Interviewer: Which surface does this minibinder cover on its target, a GntR family transcriptional regulator from Rhodobacterales?

The target is: MKDATGSGQELQADQAFEALLAALRQGTLRANEFISMPKLAELLGFPIAATREAVKRAETQSLVSILPKRGIVVMDASPEVTRACLDMRALLDKEGACRLIRAGVPLPLNSLRGAHETMLQLPQCGSCADLPVQALETDLSLHDMLASGLDNPFLRSAYDANRNRLSVIQAARAFLVDRIVSAMEEHLAIIAALRAQDTEQAAKAIDHHCRQTMRWWGVEER

The starting binder is: GESYLLKIRIKIPYNADEKKVEELKKLVEEYRDPKLEVKKVYVERKGKKAFLVIEFKVLDEENTRKIMRKFLQFISEKMKELGLD

A model of the two together, with the target as the first chain:
């Protein structure tokens, strides 16, 4: 057990994958963008071997397509792909909510509501708030809680992969303060349904949130 | 109601006068509201951006919007007074 060489290589590949996800989330790599493997390794700051492993992992999540001997292309953010990802999240969010309500396990709903209500006030502070970071953290807090209700490693893995795809799609969109405000109100409706332990109310609020996200992202609901 | 811990990041000029930043920190640390307890205030620098990070506890979840609006208005006012906006 003295040699951690394999463990060190796994760590670099994991770190490269996290760096790749960060680049996608921040819009440093955009939907449909091509990048060669050497340039990608340089961008991420990792050896090419670790970068190749990160790319293989990303391809299994449909985040990128590998073009042999040429590099990678970042996933498409077309209306069809966007609709599919949002539909999948809404389905999993509803199942997560249902299982949380059915389990009756105490949830940190006061803290979650407080974070969302705080987020609603931050735009009134004008330039003194870090709105993109705060909005992301607040959004993740609700969705992470809903995902925790799935209590199934295969469903959770699917949820997480879909979240990664949605971050690429979101990075293709302009940051709109009015959408942040409306999304937080939609989240508060979901939180209220969880507090009421009302599965039907939660499903309706999640579906409403999904439809509004499609509208704001320019995706026609079918 | 129940209490809970929250965190906000307030953007400040990257090259702000450190004396004014320290004065803002003290004003926020000394903020008094029976329903809001400031727990920790510190500066965070990331790239060419700087933030005053405030960790606080809200003691009345039913009135969080009102409590936060008052707190943020106080911060905004003091930032303008110090030229940090």
């Amino acid at each position: 057990m003295k040699d951690a060489t394999g463990s060190g290589q796994e760590l670099q590949a994991d770190q490269a994958f996290e760096a790749l996800l960060a680049a996608l989330r921040q819009g440093t790599l955009r939907a449909n963008e091509f990048i060669s493997m050497p340039k990608l390794a340089e961008l991420l700051g990792f050896p090419i071997a670790a970068t190749r492993e990160a790319v293989k992992r990303a391809e299994t999540q449909s985040l990128v397509s590998i073009l042999p001997k040429r590099g990678i292309v970042v996933m498409d953010a077309s209306p069809e792909v966007t609709r599919a990802c949002l539909d999948m999240r809404a389905l999993l969010d509803k199942e997560g909510a249902c299982r949380l309500i059915r389990a009756g396990v105490p949830l940190p709903l006061n803290s979650l509501r407080g974070a969302h209500e705080t987020m609603l006030q931050l735009p009134q502070c004008g330039s003194c708030a870090d709105l993109p970071v705060q909005a992301l953290e607040t959004d993740l807090s609700l969705h992470d809680m809903l995902a925790s209700g799935l209590d199934n490693p295969f469903l959770r893995s699917a949820y997480d992969a879909n979240r990664n795809r949605l971050s690429v799609i979101q990075a293709a969109r302009a940051f709109l303060v009015d959408r942040i405000v409306s999304a937080m109100e939609e989240h508060l409706a979901i939180i209220a349904a969880l507090r009421a332990q009302d599965t039907e109310q939660a499903a309706k609020a999640i579906d409403h949130h999904c439809r509004q996200t499609m509208r704001w992202w320019g995706v026609e609901e079918r | 109601g129940e209490s809970y811990l929250l965190k906000i990041r307030i953007k400040i000029p990257y090259n702000a006068d450190e004396k004014k930043v320290e004065e803002l920190k003290k004003l926020v640390e000394e903020y008094r509201d029976p329903k809001l307890e400031v727990k920790k205030v510190y500066v965070e620098r990331k790239g060419k951006k700087a933030f005053l990070v405030i960790e606080f506890k809200v003691l009345d979840e039913e009135n969080t919007r009102k409590i936060m609006r008052k707190f943020l208005q106080f911060i905004s006012e003091k930032m303008k007074e110090l030229g940090l906006d």

Designer: Mainly the target helix beginning at Asn110, the following loop with Cys128 and Asp130, and the next helix with Gln134 and Glu137. The binder has 85 residues, so all higher numbers belong to the target. Every structure and effect here comes from a model's assessment of the interface, not from measurement.

Interviewer: The first trial is E61D. What happens?

Designer: The binder's loop residue Glu61 lies against Asn110 and has a backbone hydrogen bond to Arg113. Shortening it is predicted to be harmless, and the start remains the reference, our best design so far. Asp61 loses the Asn110 contact but keeps the bond, which may suffice.

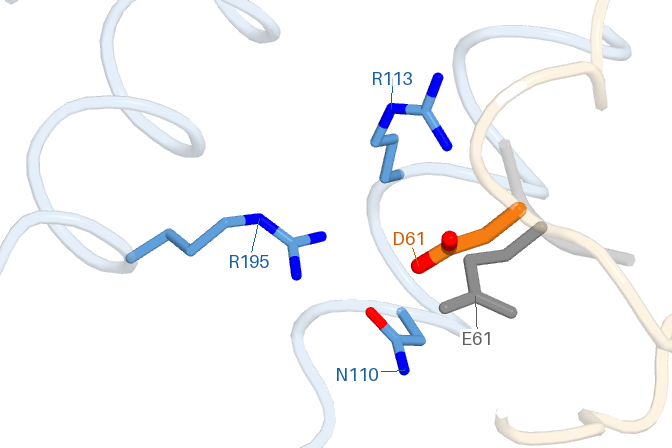
E61D near Asn110 and Arg113, with the old side chain gray, the new one orange and target residues blue. The close-ups each come from a single predicted structure, whose polar contacts are dashed; the description keeps to bonds found in a majority of the models.

Interviewer: What about Y4I with R65E?

Designer: Tyr4, in a loop, touches Asn110, Ser111 and Gly114. Arg65, on the second helix, rests on Gln121 and forms salt bridges with Glu117 and Glu185. Computed binding goes down. The model cannot place this binder reliably, so charge repulsion at position 65 is only a guess, and losing the tyrosine ring could also matter.

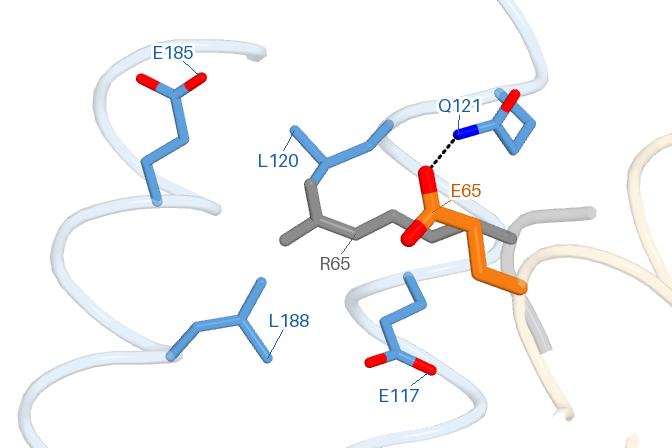
R65E near the target's Glu117, Gln121 and Glu185.

Interviewer: And I10K?

Designer: Ile10, on the first strand, sits against Cys128. This mutation is predicted to be harmful. No dependable pose emerges, but a charge plausibly suits that nonpolar contact poorly.

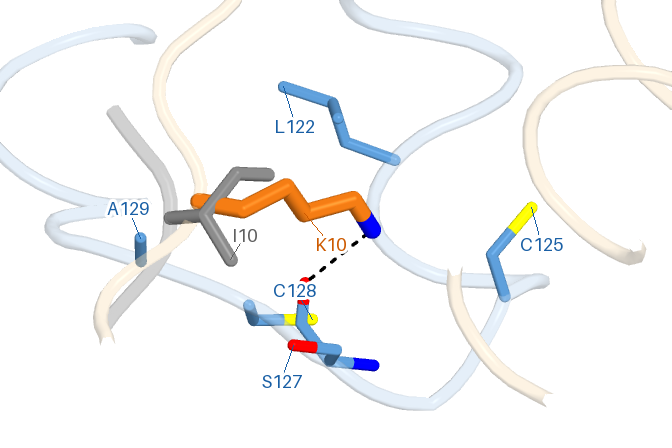
I10K near the target's Leu122, Cys125 and Cys128.

Interviewer: What does E62Y do?

Designer: Glu62, in a loop, only grazes Arg113. Computed binding stays about level, so the reference stands. Tyr62 finds no lasting partner, suggesting little is lost or gained.

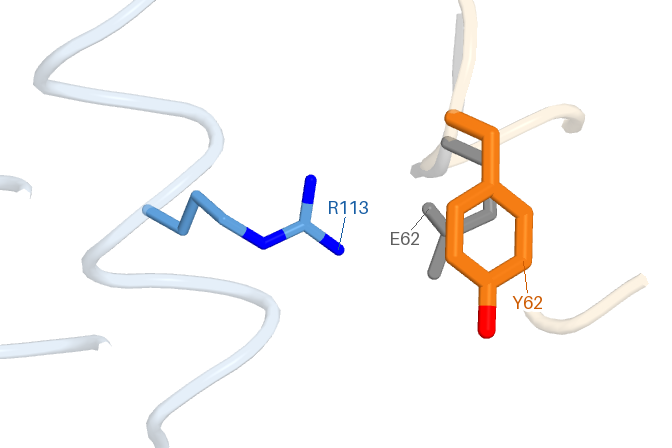
E62Y near the target's Arg113.

Interviewer: How does M79K fare?

Designer: Met79, on the second helix, touches Cys128. The variant is expected to be a stronger binder and becomes the reference. Lys79 keeps that contact, while the binder's Leu72 gains one with Cys125. The helix may settle more snugly, though the contacts explain little.

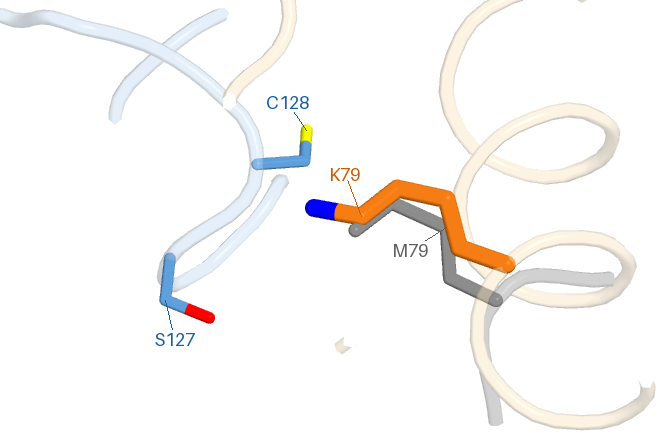
M79K near the target's Ser127 and Cys128.

Interviewer: And E2R with S3T?

Designer: In the opening loop, Glu2 touches and hydrogen-bonds to Asn110, while Ser3 has no stable target contact. Computed binding goes down. Arg2 merely brushes Asn110, and Thr3 stays unengaged. The lost bond may matter, despite a new salt bridge from the binder's Lys49 to Asp130.

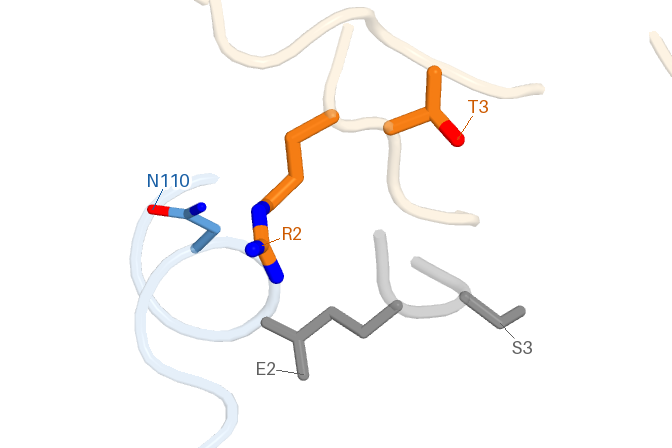
E2R and S3T near the target's Asn110, with the old binder overlaid on the new pose.

Interviewer: What about E2M with R9K?

Designer: Glu2 has that same Asn110 bond. Arg9, on the first strand, makes a backbone hydrogen bond to Gln134 and a salt bridge with Glu137. The pair is predicted to be harmful. Met2 hardly reaches Asn110, and the shorter Lys9 keeps the backbone bond but loses the bridge. Either loss could be responsible, and Lys49 again picks up Asp130.

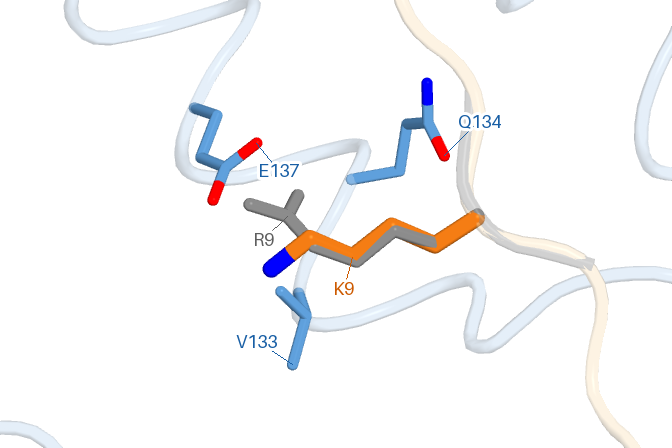
R9K near the target's Gln134 and Glu137.

Interviewer: What comes of F51L?

Designer: Phe51, on the third strand, leans on Asp130. Computed binding goes up, making this the reference. Leu51 still touches Asp130, and the Lys49 bridge to it forms, although Glu2 loses its Asn110 bond. Perhaps the smaller side chain gives the charged pair room.

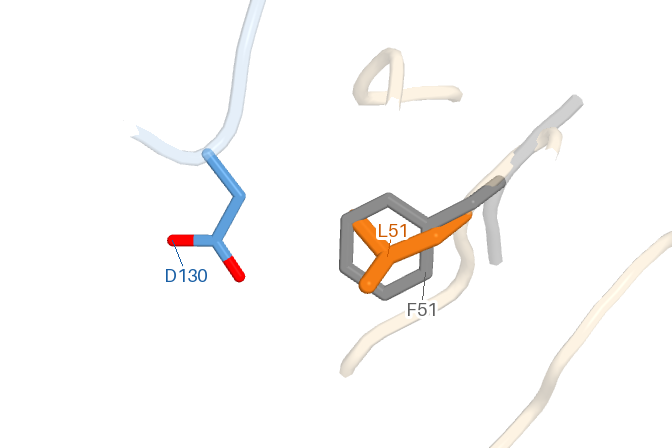
F51L near the target's Asp130.

Interviewer: And L5P with E62D?

Designer: Both sit in loops. Leu5 skims Ser111, and Glu62 now has a salt bridge with Arg113. Together the mutations are predicted to be helpful, and both carry forward. Asp62 keeps the bridge. Pro5 has no steady partner, but Glu2 and Tyr4 reach Pro108, and Tyr4 trades its Asn110 contact for a backbone hydrogen bond to Ser111. Proline may reshape the loop, though neither mutation is tested alone.

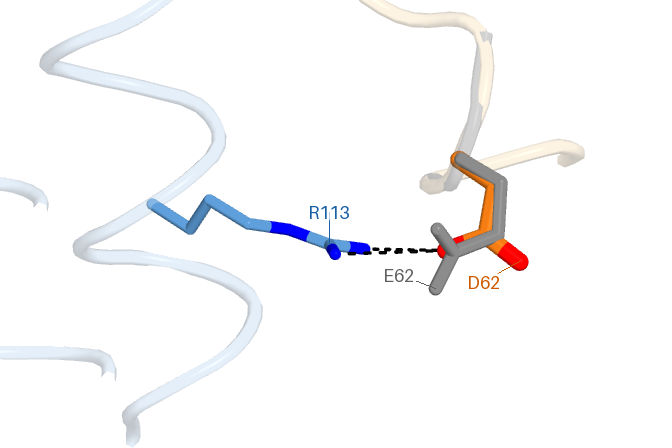
E62D near the target's Arg113.

Interviewer: What does E61N do?

Designer: In this reference, Glu61 touches and hydrogen-bonds to Asn110. A weaker binder is expected. Asn61 still touches Asn110 but loses that bond, and its backbone bond to Arg113 apparently does not compensate.

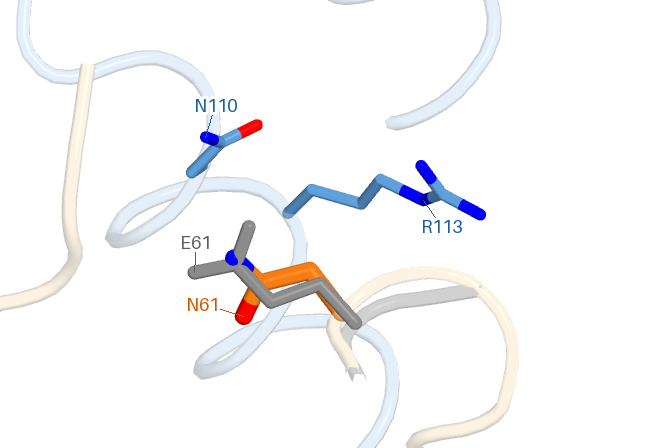
E61N near the target's Asn110 and Arg113.

Interviewer: How about I8M with M68Q?

Designer: Ile8, on the first strand, contacts Gln134. Met68, on the second helix, lies across Thr118 and Gln121. Computed binding goes down sharply. Met8 shifts to Thr118, Gln68 hydrogen-bonds to Gly114 and Thr118, and Asp62 loses its bridge. The new bonds may not repay the cost of burying a polar amide, but I8M could share the blame.

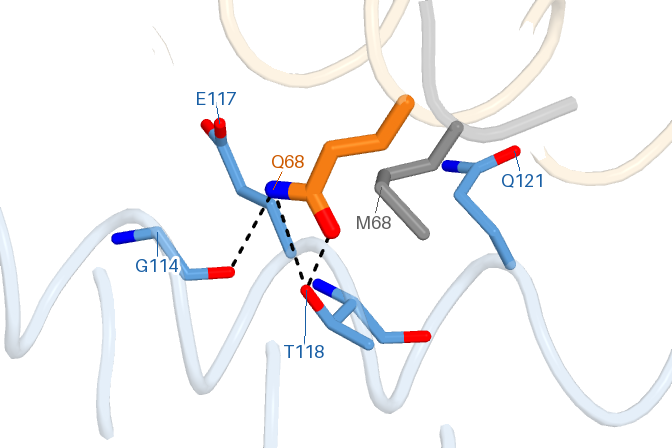
M68Q near the target's Gly114, Thr118 and Gln121.

Interviewer: And R65D with K79W?

Designer: Arg65 bridges Glu117 and Glu185, while Lys79 by now scarcely meets Cys128. This combination is predicted to be very harmful. Trp79 settles against Ser127 and Cys128, but Asp65 loses both bridges, and the binder's Glu2 and Leu6 shed contacts. Repulsion from the target's glutamates would fit both acidic replacements of Arg65, though each comes with another mutation.

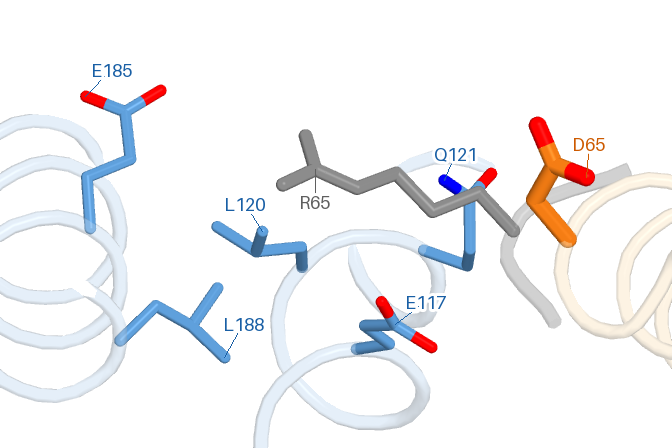
R65D near the target's Glu117, Gln121 and Glu185.

Interviewer: What happens with K49N and E61D?

Designer: Lys49, on the third strand, pairs with Asp130, and Glu61 bonds to Asn110. The result is expected to be a much weaker binder. Asp61 preserves the Asn110 contacts, but Asn49 disengages and the binder's Lys11 lets go of Ser127. Since E61D alone is neutral in the starting design, the lost salt bridge is the likelier cause.

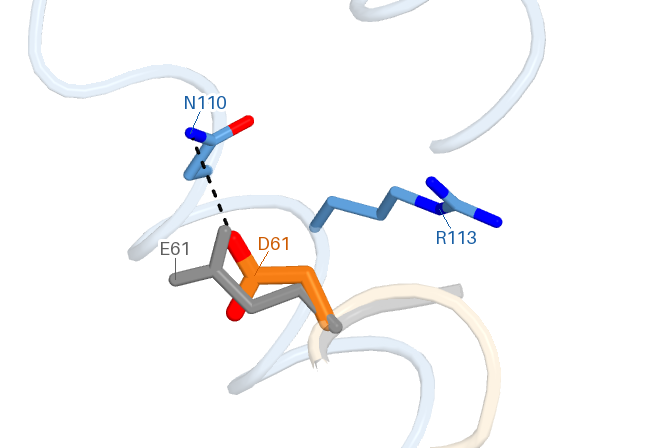
E61D near the target's Asn110 and Arg113.

Interviewer: What about Y4F with K7H?

Designer: Tyr4 rests on Pro108 and Ser111, with a backbone bond to the latter. Lys7, on the first strand, has a backbone bond to Gln134. Computed binding goes up, and this becomes the reference. Those contacts persist, while Phe4 adds Leu112, His7 hydrogen-bonds to Glu137, and Glu2 reaches Pro106. Dropping the hydroxyl may suit the nonpolar patch, but either mutation could supply the gain.

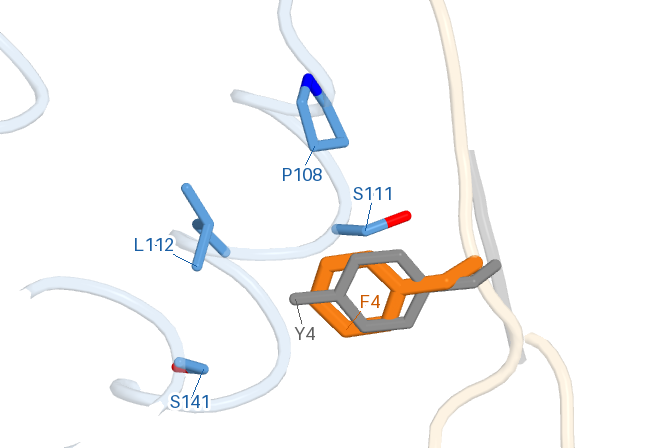
Y4F near the target's Pro108, Ser111 and Leu112.

Interviewer: And F4Y with E61I?

Designer: Phe4 covers Pro108, Ser111 and Leu112, and Glu61 still bonds to Asn110. These mutations are predicted to be harmful. Tyr4 moves to Asn110 and Ser111 without its backbone bond, and Ile61 touches Asn110 with a side chain that cannot hydrogen-bond. Both changes plausibly contribute.

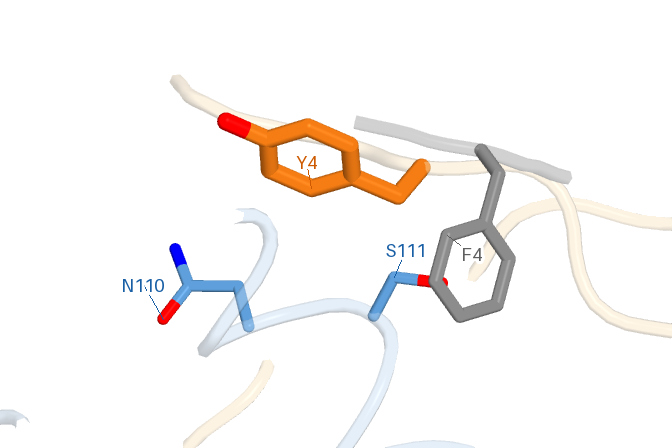
F4Y near the target's Asn110 and Ser111, with the old binder overlaid on the new pose.

Interviewer: Which design comes out best overall?

Designer: The one carrying Y4F, L5P, K7H, F51L, E62D and M79K. It is expected to be a far stronger binder than the start, and its interface is modelled with confidence.

Its sequence is: GESFPLHIRIKIPYNADEKKVEELKKLVEEYRDPKLEVKKVYVERKGKKALLVIEFKVLDEDNTRKIMRKFLQFISEKKKELGLD

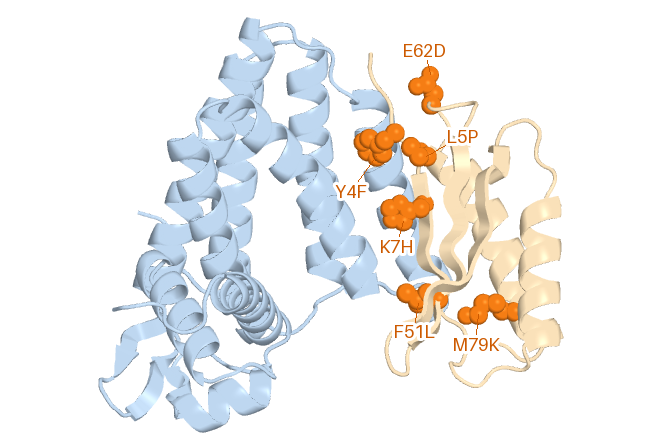
The final complex, with the target pale blue, the binder pale orange and side chains that differ from the start as orange spheres.

Interviewer: So what does this target want from a binder?

Designer: The predictions favor complementary charges: binder Arg65 facing Glu117 and Glu185, Lys49 facing Asp130, Arg9 facing Glu137, and an acid at position 62 near Arg113. They also favor nonpolar contacts, with Phe4 on Pro108 and Leu112, Ile10 on Cys128, Met68 and Leu72 along the target helix, and leucine over phenylalanine at position 51. The first strand supplies backbone hydrogen bonds to Cys128, Asp130 and Gln134, and an acid at position 61 suits Asn110.

They disfavor lysine at position 10 and asparagine at 61. With less certainty, because the evidence comes from paired mutations, they also argue against an acid at 65, a polar amide at 68, and giving up the salt bridges of Arg9 or Lys49.